The target is the PpiC domain of the chaperone SurA from Bordetella bronchiseptica.

Target sequence: PAMLVLAQILVRVPEGSSPDQVAALRKKAEGLLARAKKGDDFASLAAANSDGPEALQGGMMGARPLDGWPDLFVKAAGSLSAGQVSGLVQSGNGFHILKVVD

Starting minibinder: SMSREEKIEEAIRLTEMMNFLIQLFENAESVFEYRLAMLAEMLEEAGGDPKKNKILLKLLKAVIENFKDEKEDFKEDYGEASKELREVIDQL

Computed backbone of the complex, before any changes:
């Protein structure tokens, strides 16, 4: 079965955040996305900035078959090549930046 | 061109944004302290292994440099909101 190996940077958006607060957090996430797409080291960006539990492991979430990932992640990253970074993915948890590791 | 009511609403919005920025930065400080502690422990557990040390020190440097950037961003964002608030208040 096809496997997708993803790493992430998560910018958490707390429940109840106002539209202005969400906009400020989106701006933070967009800055991180620009750095990731420019080629800054993804593991370092994750360690320094990610709210995800995998931050100190370079953002590594691991390998899963495509149906083992949320549909939003597959839409954003499923057609990317290894080394490529997705656009921003908004979920109930906040804003995700995804990198296809392998 | 703003009415008095619109100026009061803007002042409230700016005050709420300033409080949010403070809370966001306080959280960044807490996360930074936690990550420093965890990376220090990971370095100790690495036992001097050159490959592990190289990776962990790279991450530590990134965490420290990023926190310096977050402090500067906070100063700029908070200062801008504070300046805008003062200007609105002066017009009331």
């Amino acid at each position: 079965p096809a496997m997708l190996v993803l790493a992430q940077i998560l910018v958490r958006v707390p429940e109840g955040s106002s539209p202005d607060q969400v906009a400020a957090l989106r701006k933070k996430a967009e800055g991180l996305l620009a750095r990731a797409k420019k080629g800054d080291d993804f593991a370092s960006l994750a360690a320094a900035n990610s709210d995800g539990p995998e931050a100190l492991q370079g953002g590594m979430m691991g390998a899963r078959p495509l149906d083992g990932w949320p549909d939003l992640f597959v839409k954003a990253a499923g057609s990317l090549s290894a080394g490529q970074v997705s656009g921003l993915v908004q979920s109930g948890n906040g804003f995700h930046i995804l990198k296809v590791v392998d | 061109s703003m009415s008095r009511e619109e100026k009061i609403e803007e002042a409230i919005r700016l005050t709420e944004m300033m409080n949010f920025l403070i809370q966001l930065f306080e959280n960044a400080e807490s996360v930074f302290e936690y990550r420093l502690a965890m990376l220090a422990e990971m370095l100790e557990e690495a036992g001097g292994d050159p490959k592990k040390n190289k990776i962990l020190l790279k991450l530590l440097k990134a965490v420290i440099e990023n926190f310096k950037d977050e402090k500067e961003d906070f100063k700029e964002d908070y200062g801008e909101a504070s300046k805008e608030l003062r200007e609105v208040i002066d017009q009331l």

Every structure and binding effect described here is computed, and however plausible, none has been measured.

## Mutant 1: N66Q

N66, on the binder's second helix, rests against the target's A48 and hydrogen-bonds to its backbone and to N49. With the N66Q swap, predicted affinity is lower, so the starting design remains the baseline. The mutant cannot be placed reliably on the target. Glutamine keeps the amide but adds a carbon, which may carry it past its partners.

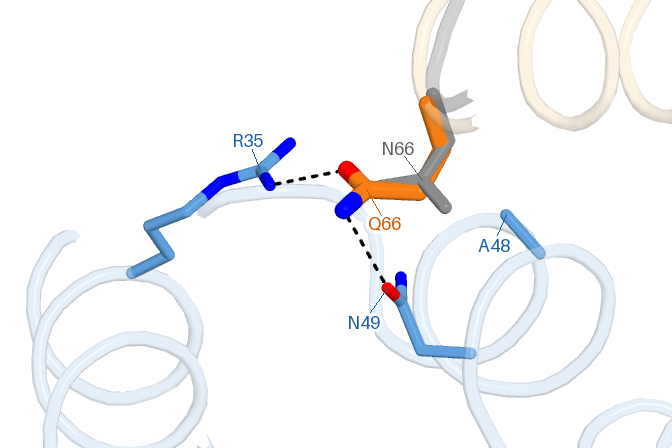
N66Q, with the old side chain in gray, the new one in orange and target residues R35, A48 and N49 in blue. The close-ups each come from a single predicted structure, whose polar contacts are dashed; the text counts only contacts that most of the models share.

## Mutant 2: R35L

The binder's R35, on its first helix, hydrogen-bonds to the target backbone at A47, A48 and S50 and lies against L56. R35L ranks far worse, and its binding geometry is uncertain. A target helix ends here, and such ends expose carbonyl oxygens that welcome a positively charged hydrogen-bond donor. Leucine probably suffers because it offers neither charge nor donor.

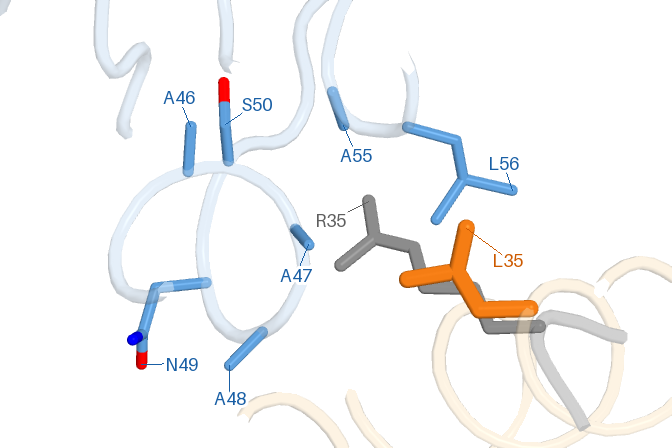
R35L overlaid on the baseline pose, beside target residues A46 to S50 and L56.

## Mutant 3: D73E

D73E lengthens an acidic side chain on the binder's second helix that has no lasting contact with the target. The swap is predicted to be neutral and is not kept. Glutamate finds no partner either, which likely explains the indifference.

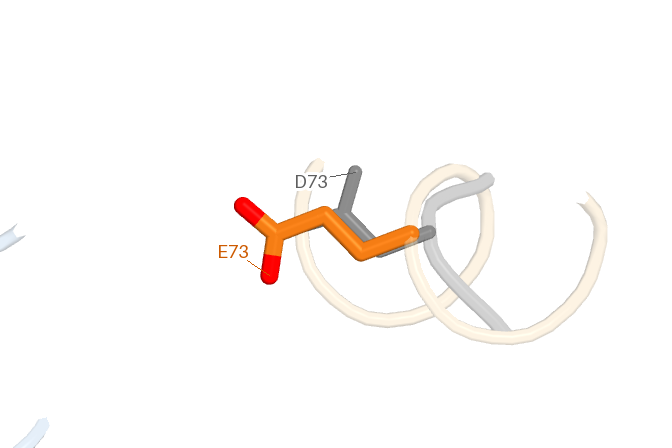
D73E, with no target residue near enough to show.

## Mutant 4: F20S

F20S removes an aromatic ring on the binder's first helix that sits against the target's Q21 and L25. The mutant scores below the baseline and has no dependable pose. Small, polar serine presumably cannot cover this stretch of target helix as the ring does.

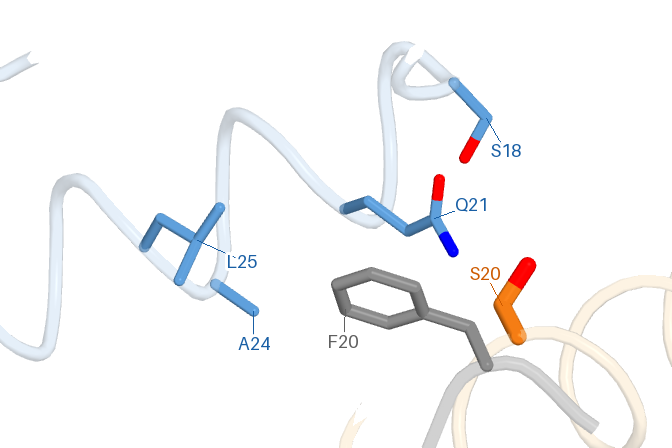
F20S near target residues S18, Q21, A24 and L25.

## Mutant 5: L39V

L39, on the binder's first helix, meets L56 in a target loop. Although L39V keeps the position hydrophobic, predicted affinity is far lower. There is no trustworthy pose to inspect, but valine is shorter and less comfortable in a helix, so both reach and helix stability may suffer.

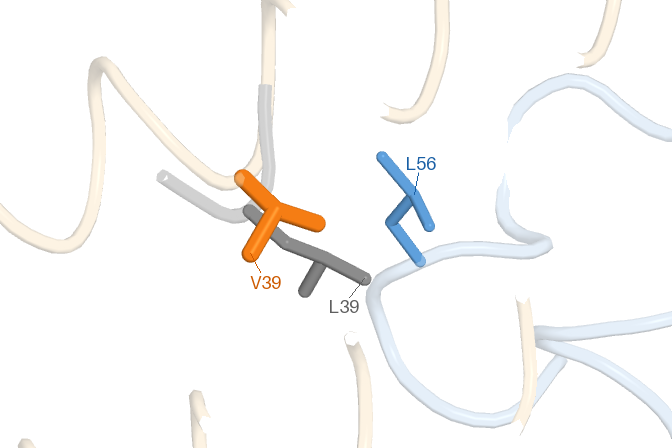
L39V beside the target's L56.

## Mutant 6: R35M

R35M puts a flexible, uncharged chain in place of the binder arginine that bonds to the target backbone at A47, A48 and S50. It is predicted to be harmful, and the new contacts are uncertain. Methionine could plausibly still lean on the target's L56, but like leucine it cannot donate those hydrogen bonds.

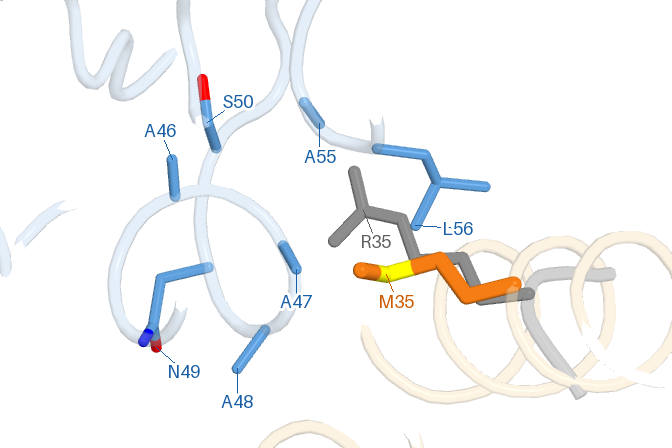
R35M overlaid on the baseline pose, near target residues A46 to S50 and L56.

## Mutant 7: L39I and L59Q

Two binder leucines change together: L39I at the contact with the target's L56, and L59Q, on the second helix, at the contact with A47. The pair ranks worse and yields no reliable pose. Isoleucine changes the shape of one hydrophobic contact while glutamine makes the other polar, and either could be responsible.

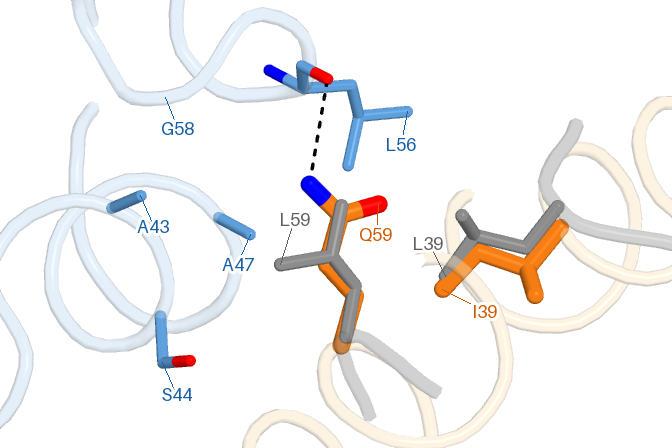
L39I and L59Q with target residues A43, S44, A47, L56 and G58.

## Mutant 8: L59Y

L59Y puts an aromatic ring where the binder's leucine touches only the target's A47. Predicted affinity is higher, and this mutant becomes the baseline.

Tyrosine spreads across A43, S44 and A47 on the target helix and reaches G58 in the neighboring loop. Elsewhere, binder M42 gains a contact with target L56, while binder L24 and V63 lose theirs with L25 and A47. The broad ring probably covers this patch of small residues more fully than leucine can.

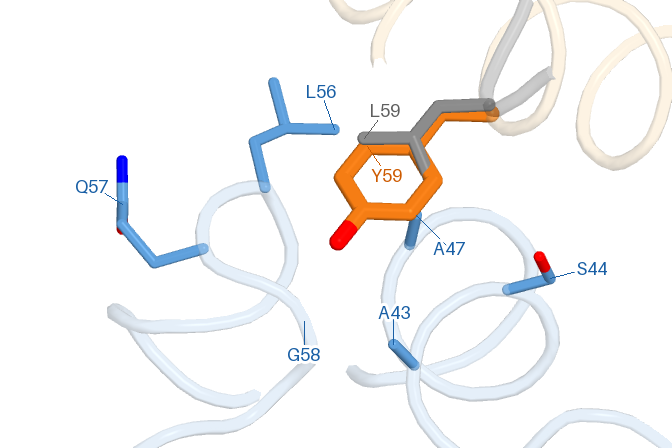
L59Y against target residues A43, S44, A47 and L56 to G58.

## Mutant 9: R13N and R35L

In the new baseline, binder R13 only grazes the target's D20, while binder R35 bonds to the backbone of A47 and S50 and touches L56. Combining R13N with R35L scores far below that baseline. The binder adopts a different pose in which neither new residue holds a contact. Since R35L alone was already very costly in the starting design, it is the likelier cause.

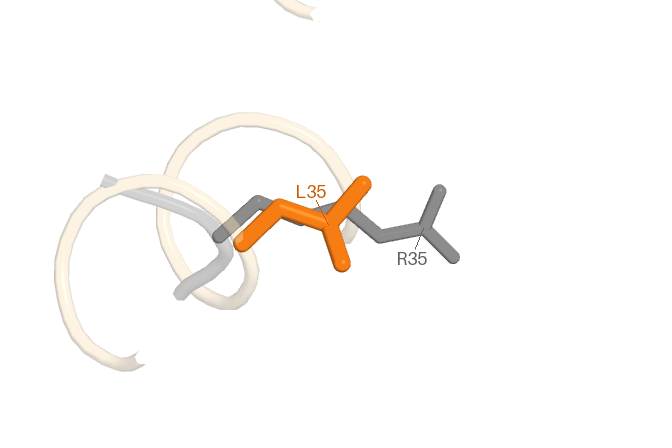
R35L with the baseline binder overlaid on the new pose and no target residue close enough to show.

## Mutant 10: R35K and N66S

R35K changes the binder's donor to the backbone of target A47 and S50, and N66S shortens the residue that touches and bonds to A48. Together they are predicted to be beneficial, and both enter the baseline.

K35 bonds to the backbone of A47 and A48 and still lies against L56, while S66 touches A48 and bonds to N49. Binder M17 and L24 also pick up contacts with target Q21 and L25. Lysine appears to preserve what the helix end needs, a positive donor on a long stalk, but the gain cannot be assigned to either swap alone.

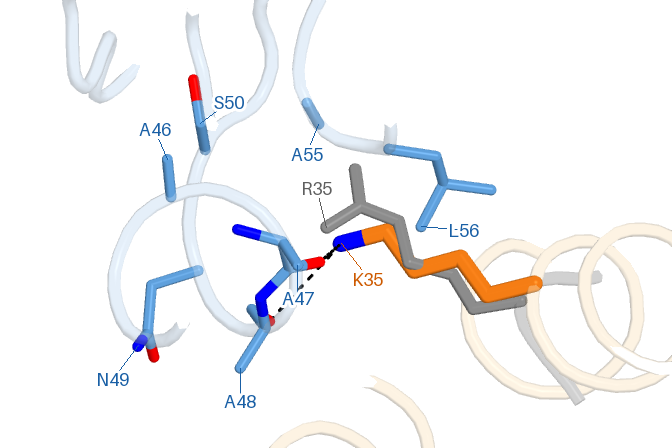
R35K beside target residues A46 to S50, A55 and L56.

## Mutant 11: K35N

K35N trades the binder lysine that bonds to target A47 and A48 for a short, neutral amide. Predicted affinity is far lower. N35 still touches L56 but makes neither backbone bond, and a new bond from binder S66 to A48 does not compensate. Polarity alone seems insufficient without reach or positive charge.

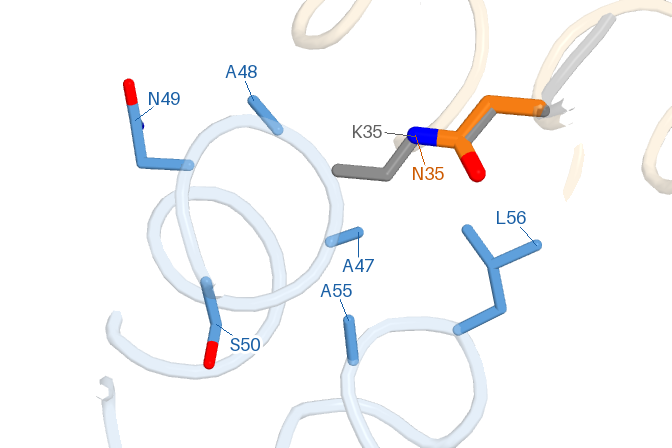
K35N near target residues A47 to S50, A55 and L56.

## Mutant 12: F32K

F32 sits on the binder's first helix, about a turn from K35, with no persistent target contact. F32K ranks far better and joins the baseline.

The new lysine hydrogen-bonds to the backbone of target A48. Binder K35 gives up that bond, gains one to S50 and settles against A47. Binder Y59 adds a contact with L56, while S66 loosens its hold on A48 and N49. The likely benefit is that two positive donors now share the end of the target helix.

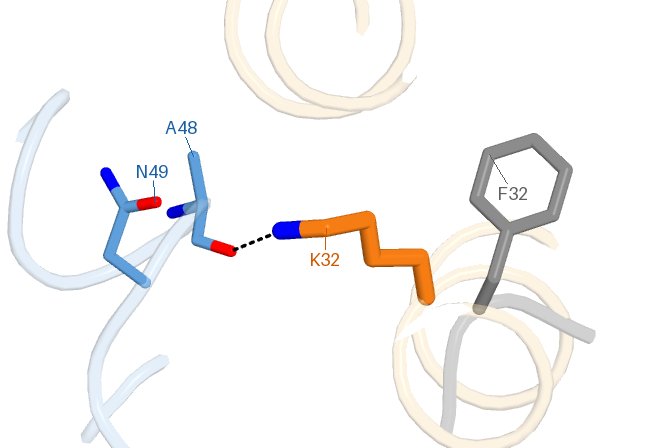
F32K beside target residues A48 and N49.

## Mutant 13: L39A and Y59I

L39A trims a binder contact with the target's L56, and Y59I replaces the ring spanning A43, S44, A47, L56 and G58. The combination is predicted to be strongly deleterious.

A39 hardly reaches L56, and I59 retains only A47. Binder V63 shifts from target A48 to A47, S66 regains A48, and K35 no longer rests against A47. Lost surface coverage probably explains the drop, though each swap's share is unknown.

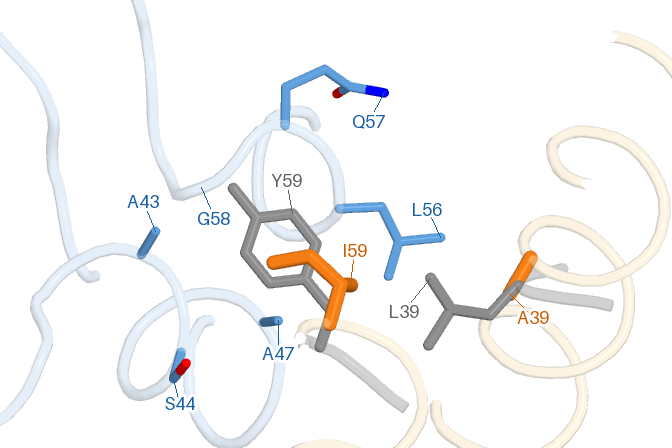
L39A and Y59I with target residues A43, S44, A47 and L56 to G58.

## Mutant 14: V31K and I89L

V31K, on the binder's first helix, and I89L, on its second, alter residues with no stable target contacts. The mutant ranks about level with the baseline, and neither swap is kept. K31 forms a salt bridge with target D51, binder K35 regains its bond to A48, and L89 stays out of the interface. The added contacts bring no clear gain, perhaps because water competes for these polar groups.

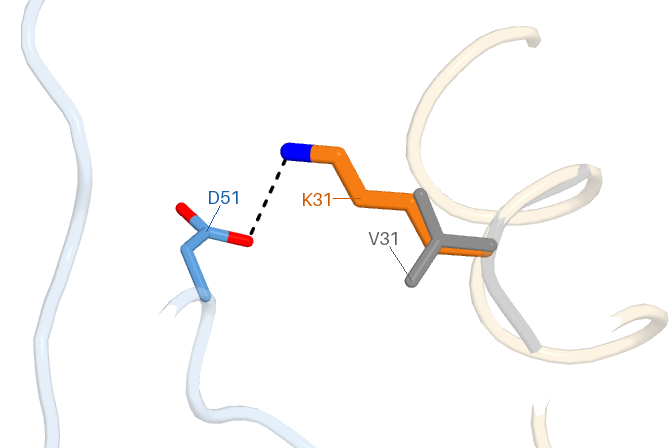
V31K beside the target's D51.

## Mutant 15: K7L and L57K

K7L removes a charge from the binder's first helix and L57K adds one to its second, both at positions that do not engage the target. The pair is predicted to be harmless but is not carried forward. Neither new residue makes a lasting contact, consistent with the lack of effect.

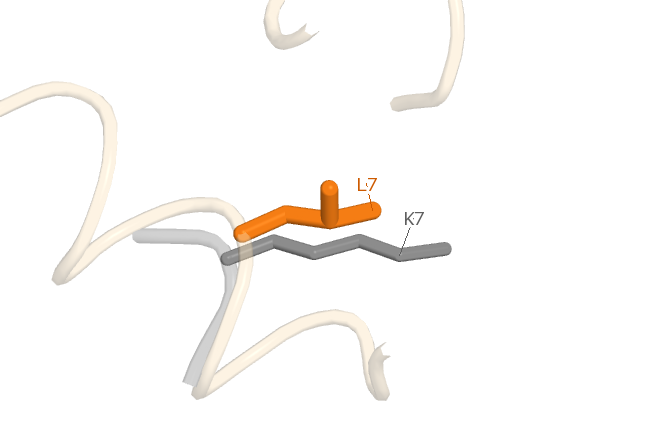
K7L, with no target residue within drawing range.

## Mutant 16: S66N and K71E

S66N restores the binder's original asparagine where serine now only brushes target A48 and N49. K71E reverses a nearby binder charge that has no regular target partner. This mutant scores below the baseline.

N66 recovers its bonds to A48 and N49, but binder K32 loses its bond to A48. Also gone are K35's packing against A47 and a salt bridge from binder D69 to the target's R35. Asparagine may compete with K32 for the same backbone oxygen, although K71E could contribute too.

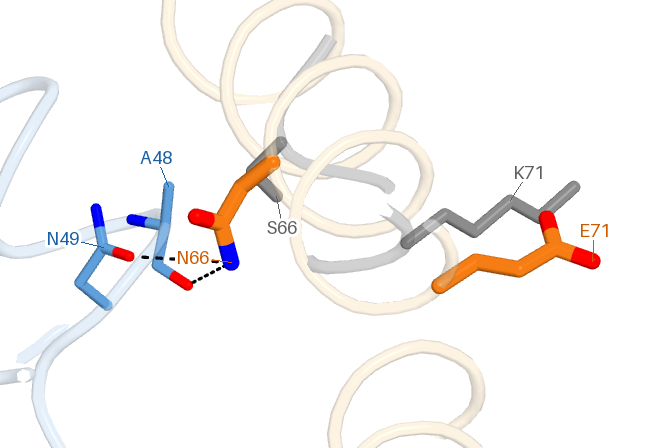
S66N and K71E with target residues A48 and N49.

## Mutant 17: K35N alongside K32

K35N returns, now with K32 present, replacing a binder lysine that bonds to target A47 and S50 and lies against A47 and L56. It ranks far worse, and no convincing pose emerges. The lysine at 32 apparently cannot stand in for the one at 35.

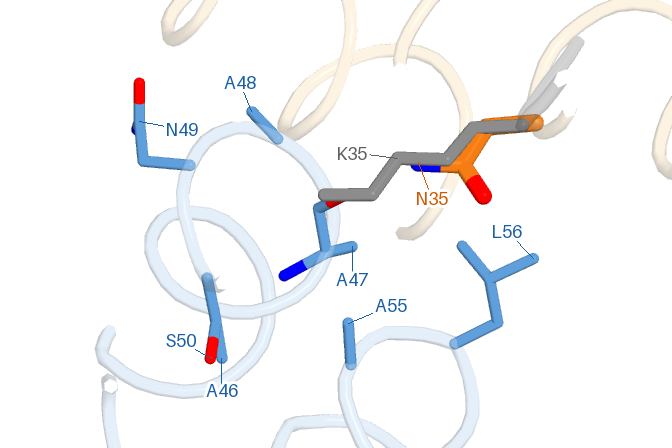
K35N overlaid on the baseline pose, near target residues A46 to S50 and L56.

## Mutant 18: K58S and S66W

K58S removes the binder's salt bridge to target D41, and S66W puts a bulky ring where serine skims A48 and N49. Predicted affinity is far lower, and the mutant's placement is uncertain. The missing charge pair, crowding at the helix end, or both could be to blame.

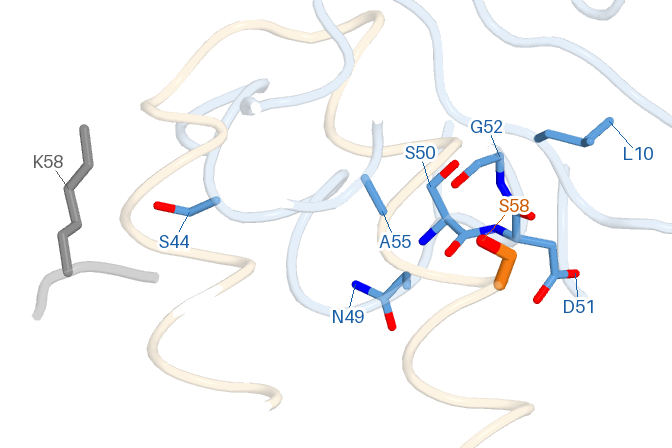
K58S overlaid on the baseline pose, with target residues including S44, N49, S50 and D51.

## What this target wants

The best design is mutant 12, which carries F32K, R35K, L59Y and N66S. It ranks far better than the start, and its interface is modelled with confidence.

Final sequence: SMSREEKIEEAIRLTEMMNFLIQLFENAESVKEYKLAMLAEMLEEAGGDPKKNKILLKYLKAVIESFKDEKEDFKEDYGEASKELREVIDQL

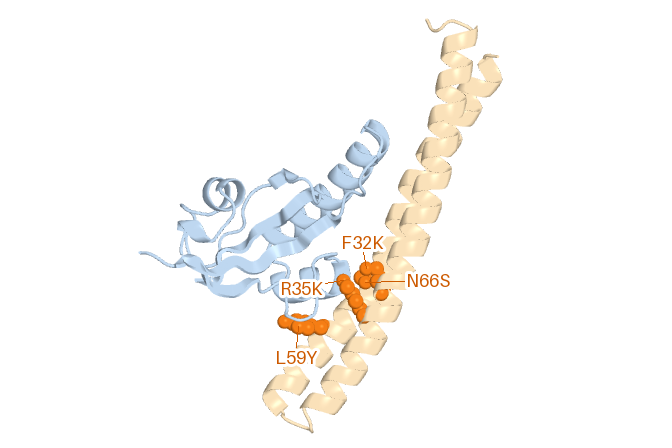
The final complex, with the target in pale blue, the binder in pale orange and side chains that differ from the start as orange spheres.

Above all, the predictions favor long, positive hydrogen-bond donors aimed at the target backbone at A47, A48 and S50. That means lysine at binder position 32 and lysine or arginine at 35, where leucine, methionine and asparagine all rank lower.

They also favor broad coverage next door, with binder Y59 across the small residues around target A47, and binder L39 against L56, flanked by M38 and M42. The binder's F20 is worth keeping over target Q21 and L25. Modelled salt bridges link binder R13, K58, D69, E70 and D77 to target D20, D41, R35, K28 and K27, respectively, though none is tested in isolation.

The predictions argue against shrinking the side chains at binder positions 20 and 39 or giving up the ring at 59. More tentatively, they favor a small residue such as serine at 66 once K32 is present, leaving the two lysines room to reach the end of the target helix.